# Mutating a minibinder against an aminopeptidase P family protein

The target is an aminopeptidase P family protein from Pseudomonadota.

Target sequence: MTGGTAKADSPLAVLPFDRAELKRRVSRVLAEMADRGADLLLVDQIDSLAYLTGYAHSGARYQGALISPLGDVTLLIRSADQFGAQRQATMDAFVTFDDHKDEIALLAGLIRDSGAKTLAIETDSHFLTIERYERLQTENPGLKFIDFGKVIWEHRLIKSPAEIEALRRACAIADAAIQAGTDAIAVGRSEREPAIATYRKAISLGADNGRVAVFGYGSTVANMHGRLGERIMQTGELYFIEAVPQVYGYSGRIARPMAVGHVSDRQRAIAQRVVEIQDEFIAAMVPGAISGEIDRVARETMLREGLKKTYPQVSAYTLGYHAVPRTSDHTRIFMPNETWALEPNMVFHVIHYCEGMPFSETVLVTQNGPVRLTQTAREIAVR

Starting binder: SDFFESEEEEDEFWAFLFGNPEYRDAFEDRLFDYLFGEDPEDNEEMFEAIFKSLYWLFKRAKAE

Predicted structure:
Amino acid sequence: MTGGTAKADSPLAVLPFDRAELKRRVSRVLAEMADRGADLLLVDQIDSLAYLTGYAHSGARYQGALISPLGDVTLLIRSADQFGAQRQATMDAFVTFDDHKDEIALLAGLIRDSGAKTLAIETDSHFLTIERYERLQTENPGLKFIDFGKVIWEHRLIKSPAEIEALRRACAIADAAIQAGTDAIAVGRSEREPAIATYRKAISLGADNGRVAVFGYGSTVANMHGRLGERIMQTGELYFIEAVPQVYGYSGRIARPMAVGHVSDRQRAIAQRVVEIQDEFIAAMVPGAISGEIDRVARETMLREGLKKTYPQVSAYTLGYHAVPRTSDHTRIFMPNETWALEPNMVFHVIHYCEGMPFSETVLVTQNGPVRLTQTAREIAVR
Amino acid sequence: SDFFESEEEEDEFWAFLFGNPEYRDAFEDRLFDYLFGEDPEDNEEMFEAIFKSLYWLFKRAKAE
């Protein structure tokens, strides 16, 4: 067998997952279907669909998969997207609909033809609208519907080696992109110039289409997710960039503050102290540690030292695959009352900030402790 | 084995399985991979999953 030969039905290297990994994921889903008493599962949440099949096209009005109790996966897609599905998904079996057809009527028919008595659904799916759900009920009298809950989100918490590699690549892009944006900070420039530089760098290095970064200015949280404006950067102003590029839908994230022309000794001392507190937070992220205990230490320290007057935000949240309309994954969060324990191969975006100076990292939990996947120097840049 | 509630249940399960060619084939394919395949930990997990699914289908069919 010659090396480097990809499978004929996969467009080679486009998907980070091999068929064995996808089959393992489906097998875990089968076990849960049995526990819940479901003899068919509908997956039309794009995040879950991509995880189980490798198919991630979100531009169609509908797409989904039906999973049988024997592990057979039938992909339902728009006929115009058939070529894209063959390049992305590893499933051999799919059913298509033309644009003039009723895709929900077709789906209802597939469900009837399966003979299923109990259908599991993901009730948080943006594509299973109330109207569509009611159509499935009407078209399948007697069918019992049950919620599959967060089963697939929970499975996604533990990253495979291929998922970690996608996240490492996304983080390398994030580091390069935030550096390019930082280099474009200068007195007299439009605030749009760092944004252009950030986006250009991320795209040039292979980031997915779509959102690459969030930009903000000033010392208040009100500007954390603001729109780009027409400000001309002036000496003494604070800006920040949060780079969030994706590779195969996996986002690597990093945030840094930038001072224009000058930073005060007080600001530099505050930034240093935030990084020190975050160092202790990250160092505690070992397997078995309780998330709420880690969070309380950092949160209480920042409040006690007067770095924040209030602290309503999460300190960290899960990273992995997610698609529009989602911008983040909160399957696990760090808040003081959380009781869940860290496990190896979980990945988090860790964020601590004060007075417009955010510092954030992408952190992988390993068997041997936490590893930062982002490497940009942890200091306030002065341009 | 001790998984089943009784020898009678176990006998009924095998009759159910072998009376449904689709179920039998799914079981045997994963069993073959488990016993003879290259990836023992993965193949064991997949075998356990299909067995659990088939056992649940058996219990539902019996209750009907």

All structures here are computed models, and all binding outcomes are predictions drawn from them, not measurements.

1. Q: What do the binder mutations E7->D, Y23->L and K52->A, one in each helix, do to the starting design?

A: Predicted binding is weaker, so they are dropped. Binder Y23 originally rests against target L70, and K52 touches target A31 and forms a salt bridge with D35. E7 has no lasting contact. Alanine cannot keep that bridge, a plausible cost, but the variant has no reliable modeled position from which to read new contacts.

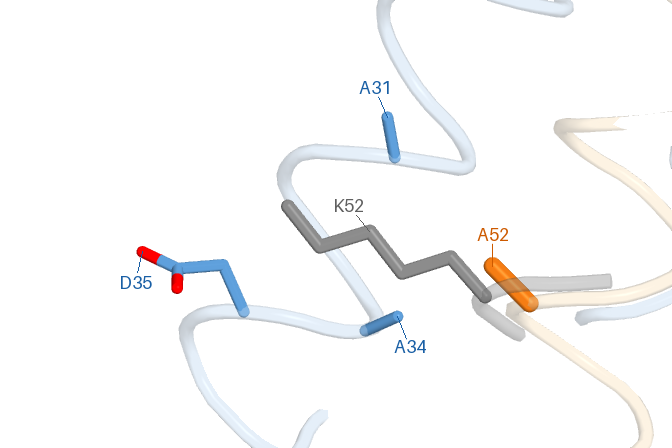
Binder K52->A near target A31, A34 and D35, with the old side chain gray, the new one orange and target residues blue. Only one of the repeated predictions is pictured each time, with dashes for its possible hydrogen bonds; the text follows the consensus of the predictions, so the two can differ.

2. Q: How does the starting design respond to E22->L in helix 2, with D42->Y and K52->Y in helix 3?

A: The calculation disfavors this variant. Binder E22 had touched target L70, while D42 and K52 paired with target R24 and D35. The new arrangement is uncertain, but neutral tyrosines can preserve neither charge pair.

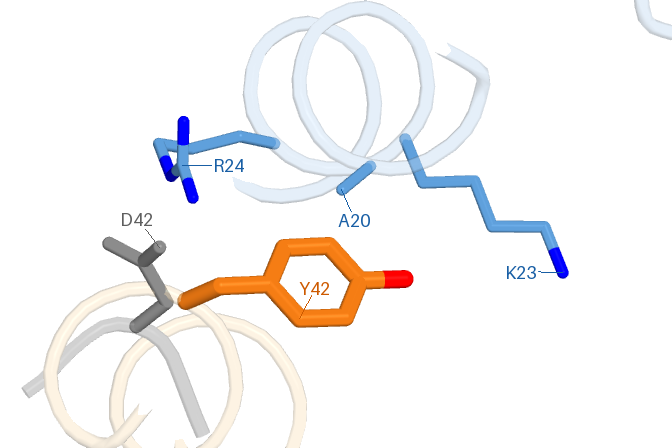
Binder D42->Y beside target A20, K23 and R24.

3. Q: What follows from R30->V, D42->W and E64->Q?

A: The predicted effect is negative. In the starting design, binder R30 in helix 2 hydrogen-bonds to the backbone of target L70, and D42 and the terminal E64 form salt bridges with target R24 and K117. Losing these polar links may matter, though the model cannot place the variant dependably.

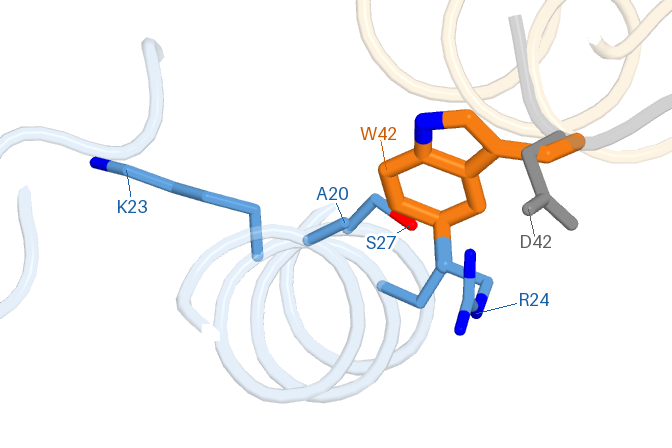
Binder D42->W with target A20, K23, R24 and S27.

4. Q: How do E22->D, A26->V and D42->E, which preserve every charge, compare?

A: They are predicted to impair binding, and the starting design stays. Binder E22 and A26 had both met target L70, and D42 had paired with target R24. Side-chain length or bulk may be responsible, but no trustworthy complex emerges to show how.

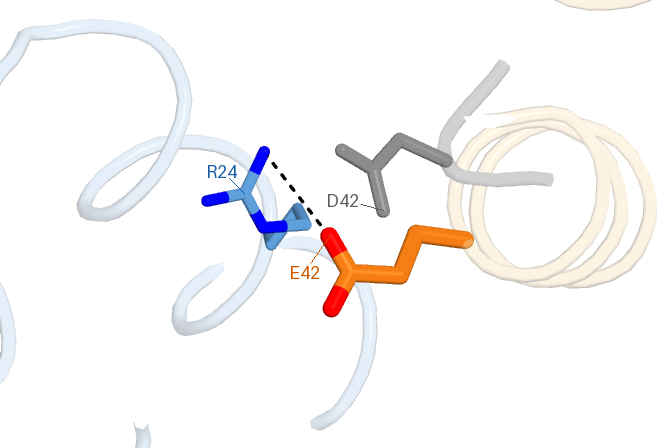
Binder D42->E next to target R24.

5. Q: What happens with E45->L, M46->F and I50->L, all in helix 3?

A: Predicted binding is much stronger, making this the best design so far. Binder position 45 trades a salt bridge with target R28 for packing against R24 and S27. F46 lies against target K23 and R24, where methionine met K23 and S27, and L50 keeps the contact with target L70. Elsewhere, binder S53 gains packing with target L30 and R60 with K117, although binder R30 nears the similarly charged target K23. Lysine and arginine have long hydrocarbon stems, which may suit leucine and phenylalanine. No single mutation can be credited.

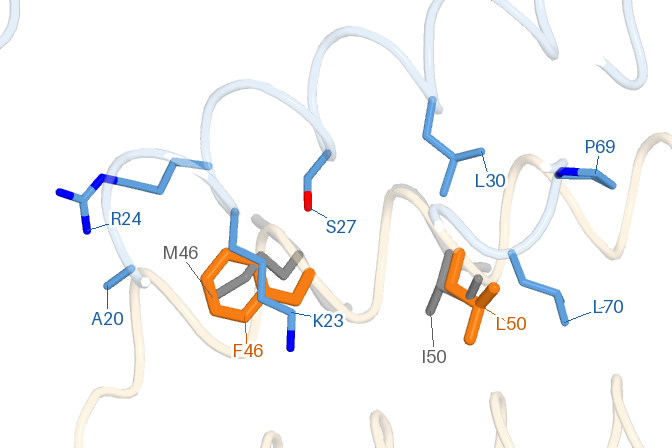
Binder M46->F and I50->L among target K23, R24, S27, L30, P69 and L70.

6. Q: With L45, F46 and L50 carried forward, what is the effect of Y23->F, D42->Y and F46->I?

A: The calculation strongly disfavors them. Binder Y23, next to target L70, loses its hydroxyl, position 42 loses the charge that paired with target R24, and position 46 loses the ring that lay on K23 and R24. With the variant's placement unresolved, any of these could contribute.

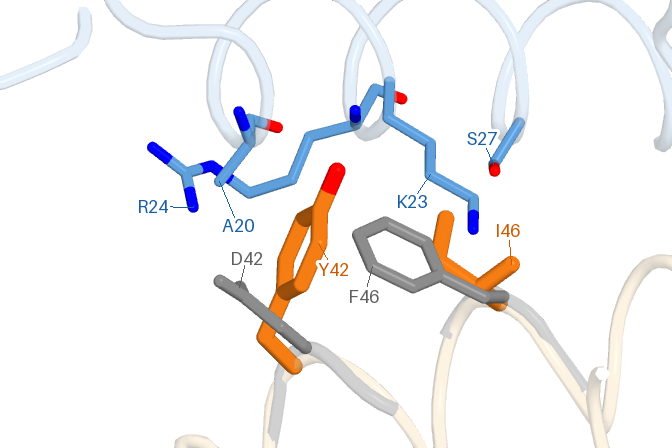
Binder F46->I and D42->Y, overlaid on the earlier design's pose, near target A20, K23, R24 and S27.

7. Q: What about P21->G in helix 2, together with L45->E and F46->Y?

A: Predicted binding is far weaker. Binder L45 and F46 had shared target R24, and both become more polar. P21 had no persistent contact, but glycine could loosen its helix. These are inferences, since the model settles on no clear complex.

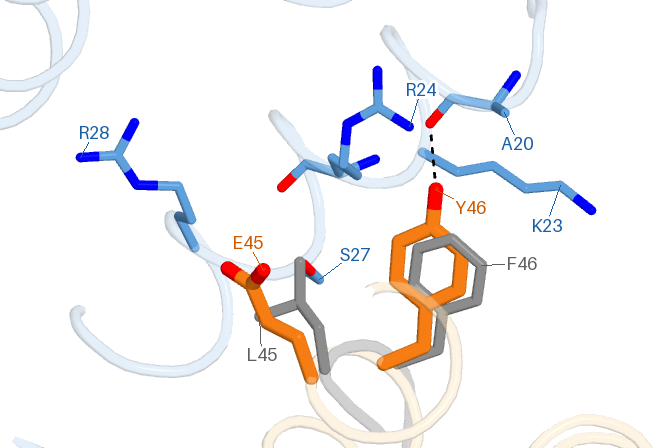
Binder F46->Y and L45->E with target K23, R24, S27 and R28.

8. Q: How does a variant with A26->I, D42->G and K52->D fare?

A: The predicted effect is strongly negative. Binder A26 grows bulkier beside target L70, glycine gives up the bridge to target R24, and D52 puts an acid where lysine had paired with target D35. Repulsion there is plausible, although the new geometry is uncertain.

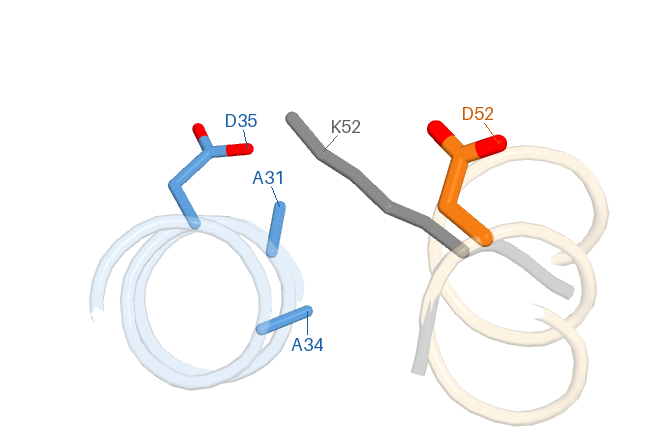
Binder K52->D, superimposed on the earlier design's pose, by target A31, A34 and D35.

9. Q: What comes of Y23->L with S53->A and R60->K in helix 3?

A: They are predicted to impair binding greatly. Binder Y23 had touched target L70, S53 had hydrogen-bonded to the backbone of target P69, and R60 had paired with target D39. Alanine lacks serine's hydroxyl, and lysine offers fewer hydrogen bonds than arginine. Either might matter, but the variant cannot be positioned with confidence.

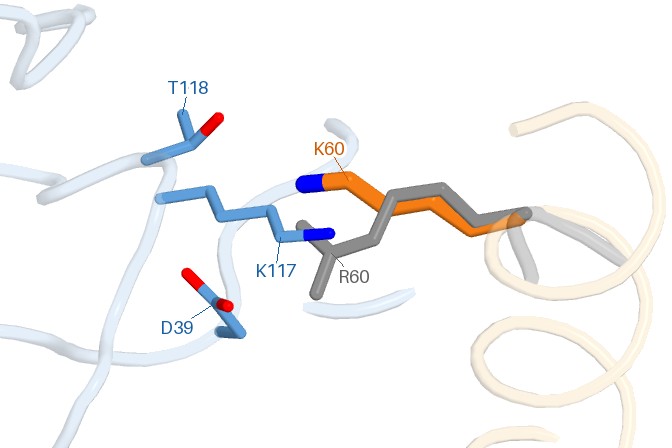
Binder R60->K, laid over the earlier design's pose, near target D39, K117 and T118.

10. Q: What is predicted for F46->W, K52->R and E64->R?

A: Binding is computed to be much weaker. Binder R64 places a positive charge where glutamate had attracted target K117, and tryptophan may fit target K23 and R24 less well than F46. R52 could in principle still pair with target D35, though no dependable structure shows this.

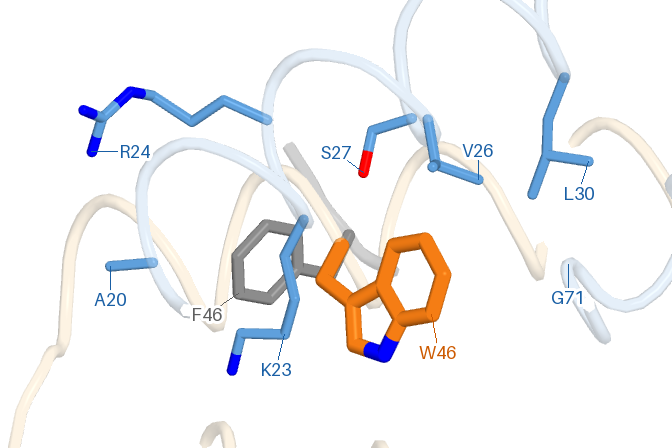
Binder F46->W amid target K23, R24, V26, S27, L30 and G71.

11. Q: What do A49->M, S53->W and R60->D do along helix 3?

A: This variant is heavily disfavored by the calculation. The small binder residues A49 and S53 had sat against target S27 and L30, so larger ones may crowd the interface. D60 could also repel target D39, arginine's former partner. The new contacts remain undetermined.

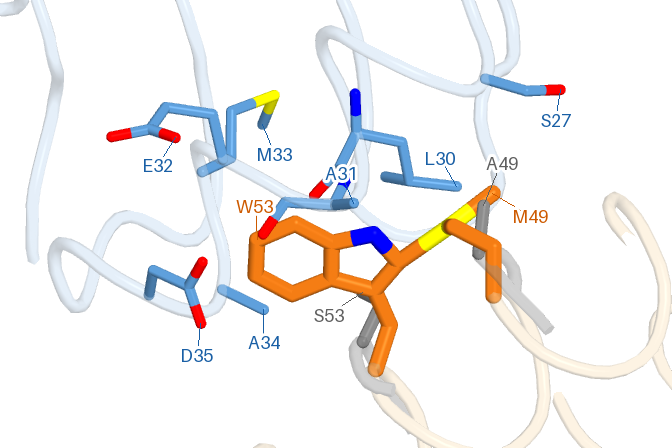
Binder S53->W and A49->M, overlaid on the earlier design's pose, with target S27, L30, A31 and A34.

12. Q: How do D42->E, F46->H and L50->A change things?

A: Their predicted effect is large and negative, and the fifth variant remains the best design so far. Histidine is more polar than the binder ring that met target K23 and R24, and alanine may fall short of target L70. E42 retains the charge that attracted target R24. Lost packing is a reasonable guess, without a convincing complex to confirm it.

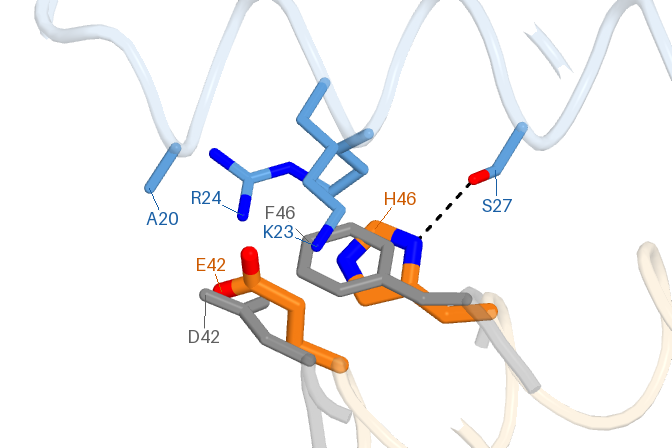
Binder F46->H and D42->E beside target A20, K23, R24 and S27.

13. Q: What results from W14->F in helix 1, combined with E22->D and D42->P?

A: They are predicted to improve binding, and all three are kept. Binder position 14 has no stable target contact before or after, and position 22 only grazes target L70 either way. P42 exchanges the salt bridge with target R24 for packing against A20 and K23, while binder E41 takes over the pairing with R24. Binder N43 gains a hydrogen bond to target K23, and F46 a backbone hydrogen bond with target S27. Binder R30 sheds both its like-charge approach to K23 and its bond to L70, and L45 leaves target S27. Proline often suits the start of a helix and may help position helix 3, but its effect is not isolated.

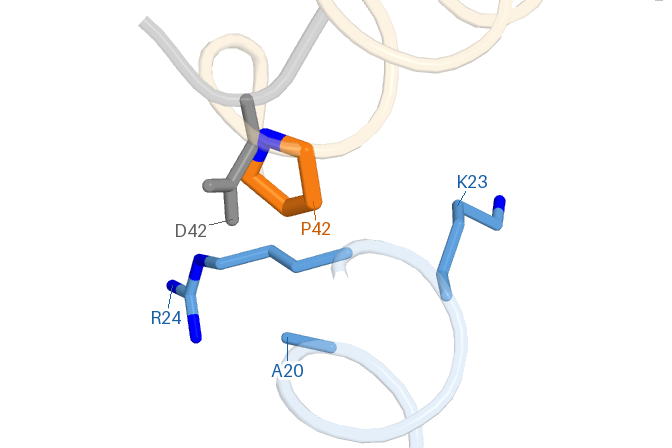
Binder D42->P near target A20, K23 and R24.

14. Q: From that design, what is the effect of D39->T in a binder loop, plus P42->Y and R60->Y?

A: Predicted binding is far weaker, so the mutations are discarded. Binder D39 had no regular target contact. The tyrosines replace the proline against target A20 and K23 and the arginine paired with target D39. Both losses could count, though the binder's placement is now unclear.

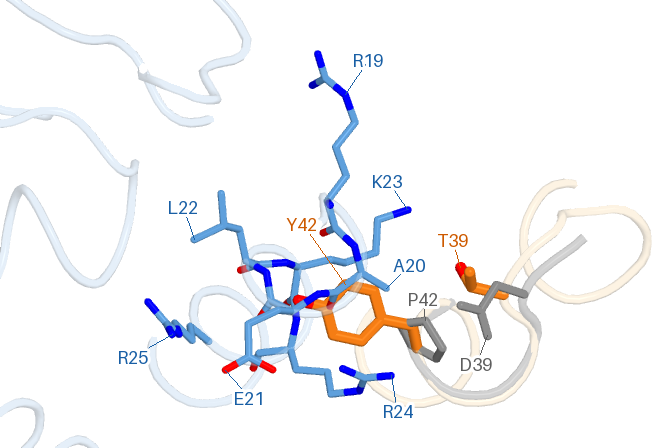
Binder P42->Y and D39->T, superimposed on the earlier design's pose, with target R19 through R25.

The best design overall is variant 13, with much stronger predicted binding than the start. It carries W14->F, E22->D, D42->P, E45->L, M46->F and I50->L.

Final binder: SDFFESEEEEDEFFAFLFGNPDYRDAFEDRLFDYLFGEDPEPNELFFEALFKSLYWLFKRAKAE

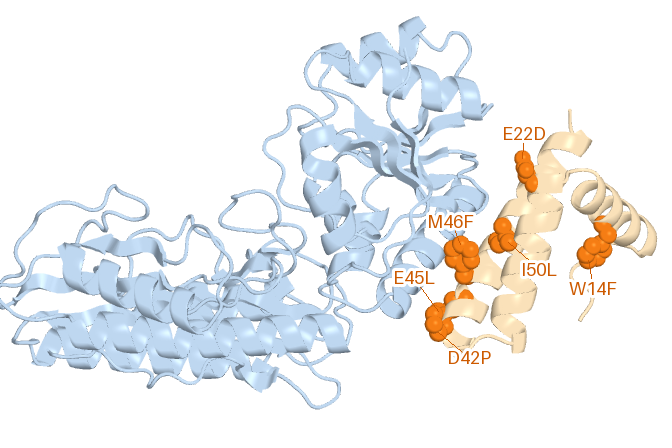
The whole final complex, with the target pale blue, the binder pale orange and side chains that differ from the start as orange spheres.

The predictions favor an interface carried mainly by binder helix 3. Nonpolar P42, L45 and F46 cover target A20, K23, R24 and S27, and small residues at 49 and 53 fit against target L30, with S53 also bonding to the backbone of P69. Hydrophobic binder Y23, A26, L50, L54 and L57 surround the target's P69 and L70 loop, while the W56 ring covers target G37 to D39. Polar partners complete the site: binder E41 with target R24, N43 with K23, K52 with D35, R60 with D39, and E64 with K117.

The calculation disfavors variants that reverse the charges at binder 52, 60 or 64, enlarge 26, 49 or 53, put large aromatics at 42, or replace F46. Because the mutations came in groups, each of these position-specific lessons is an inference.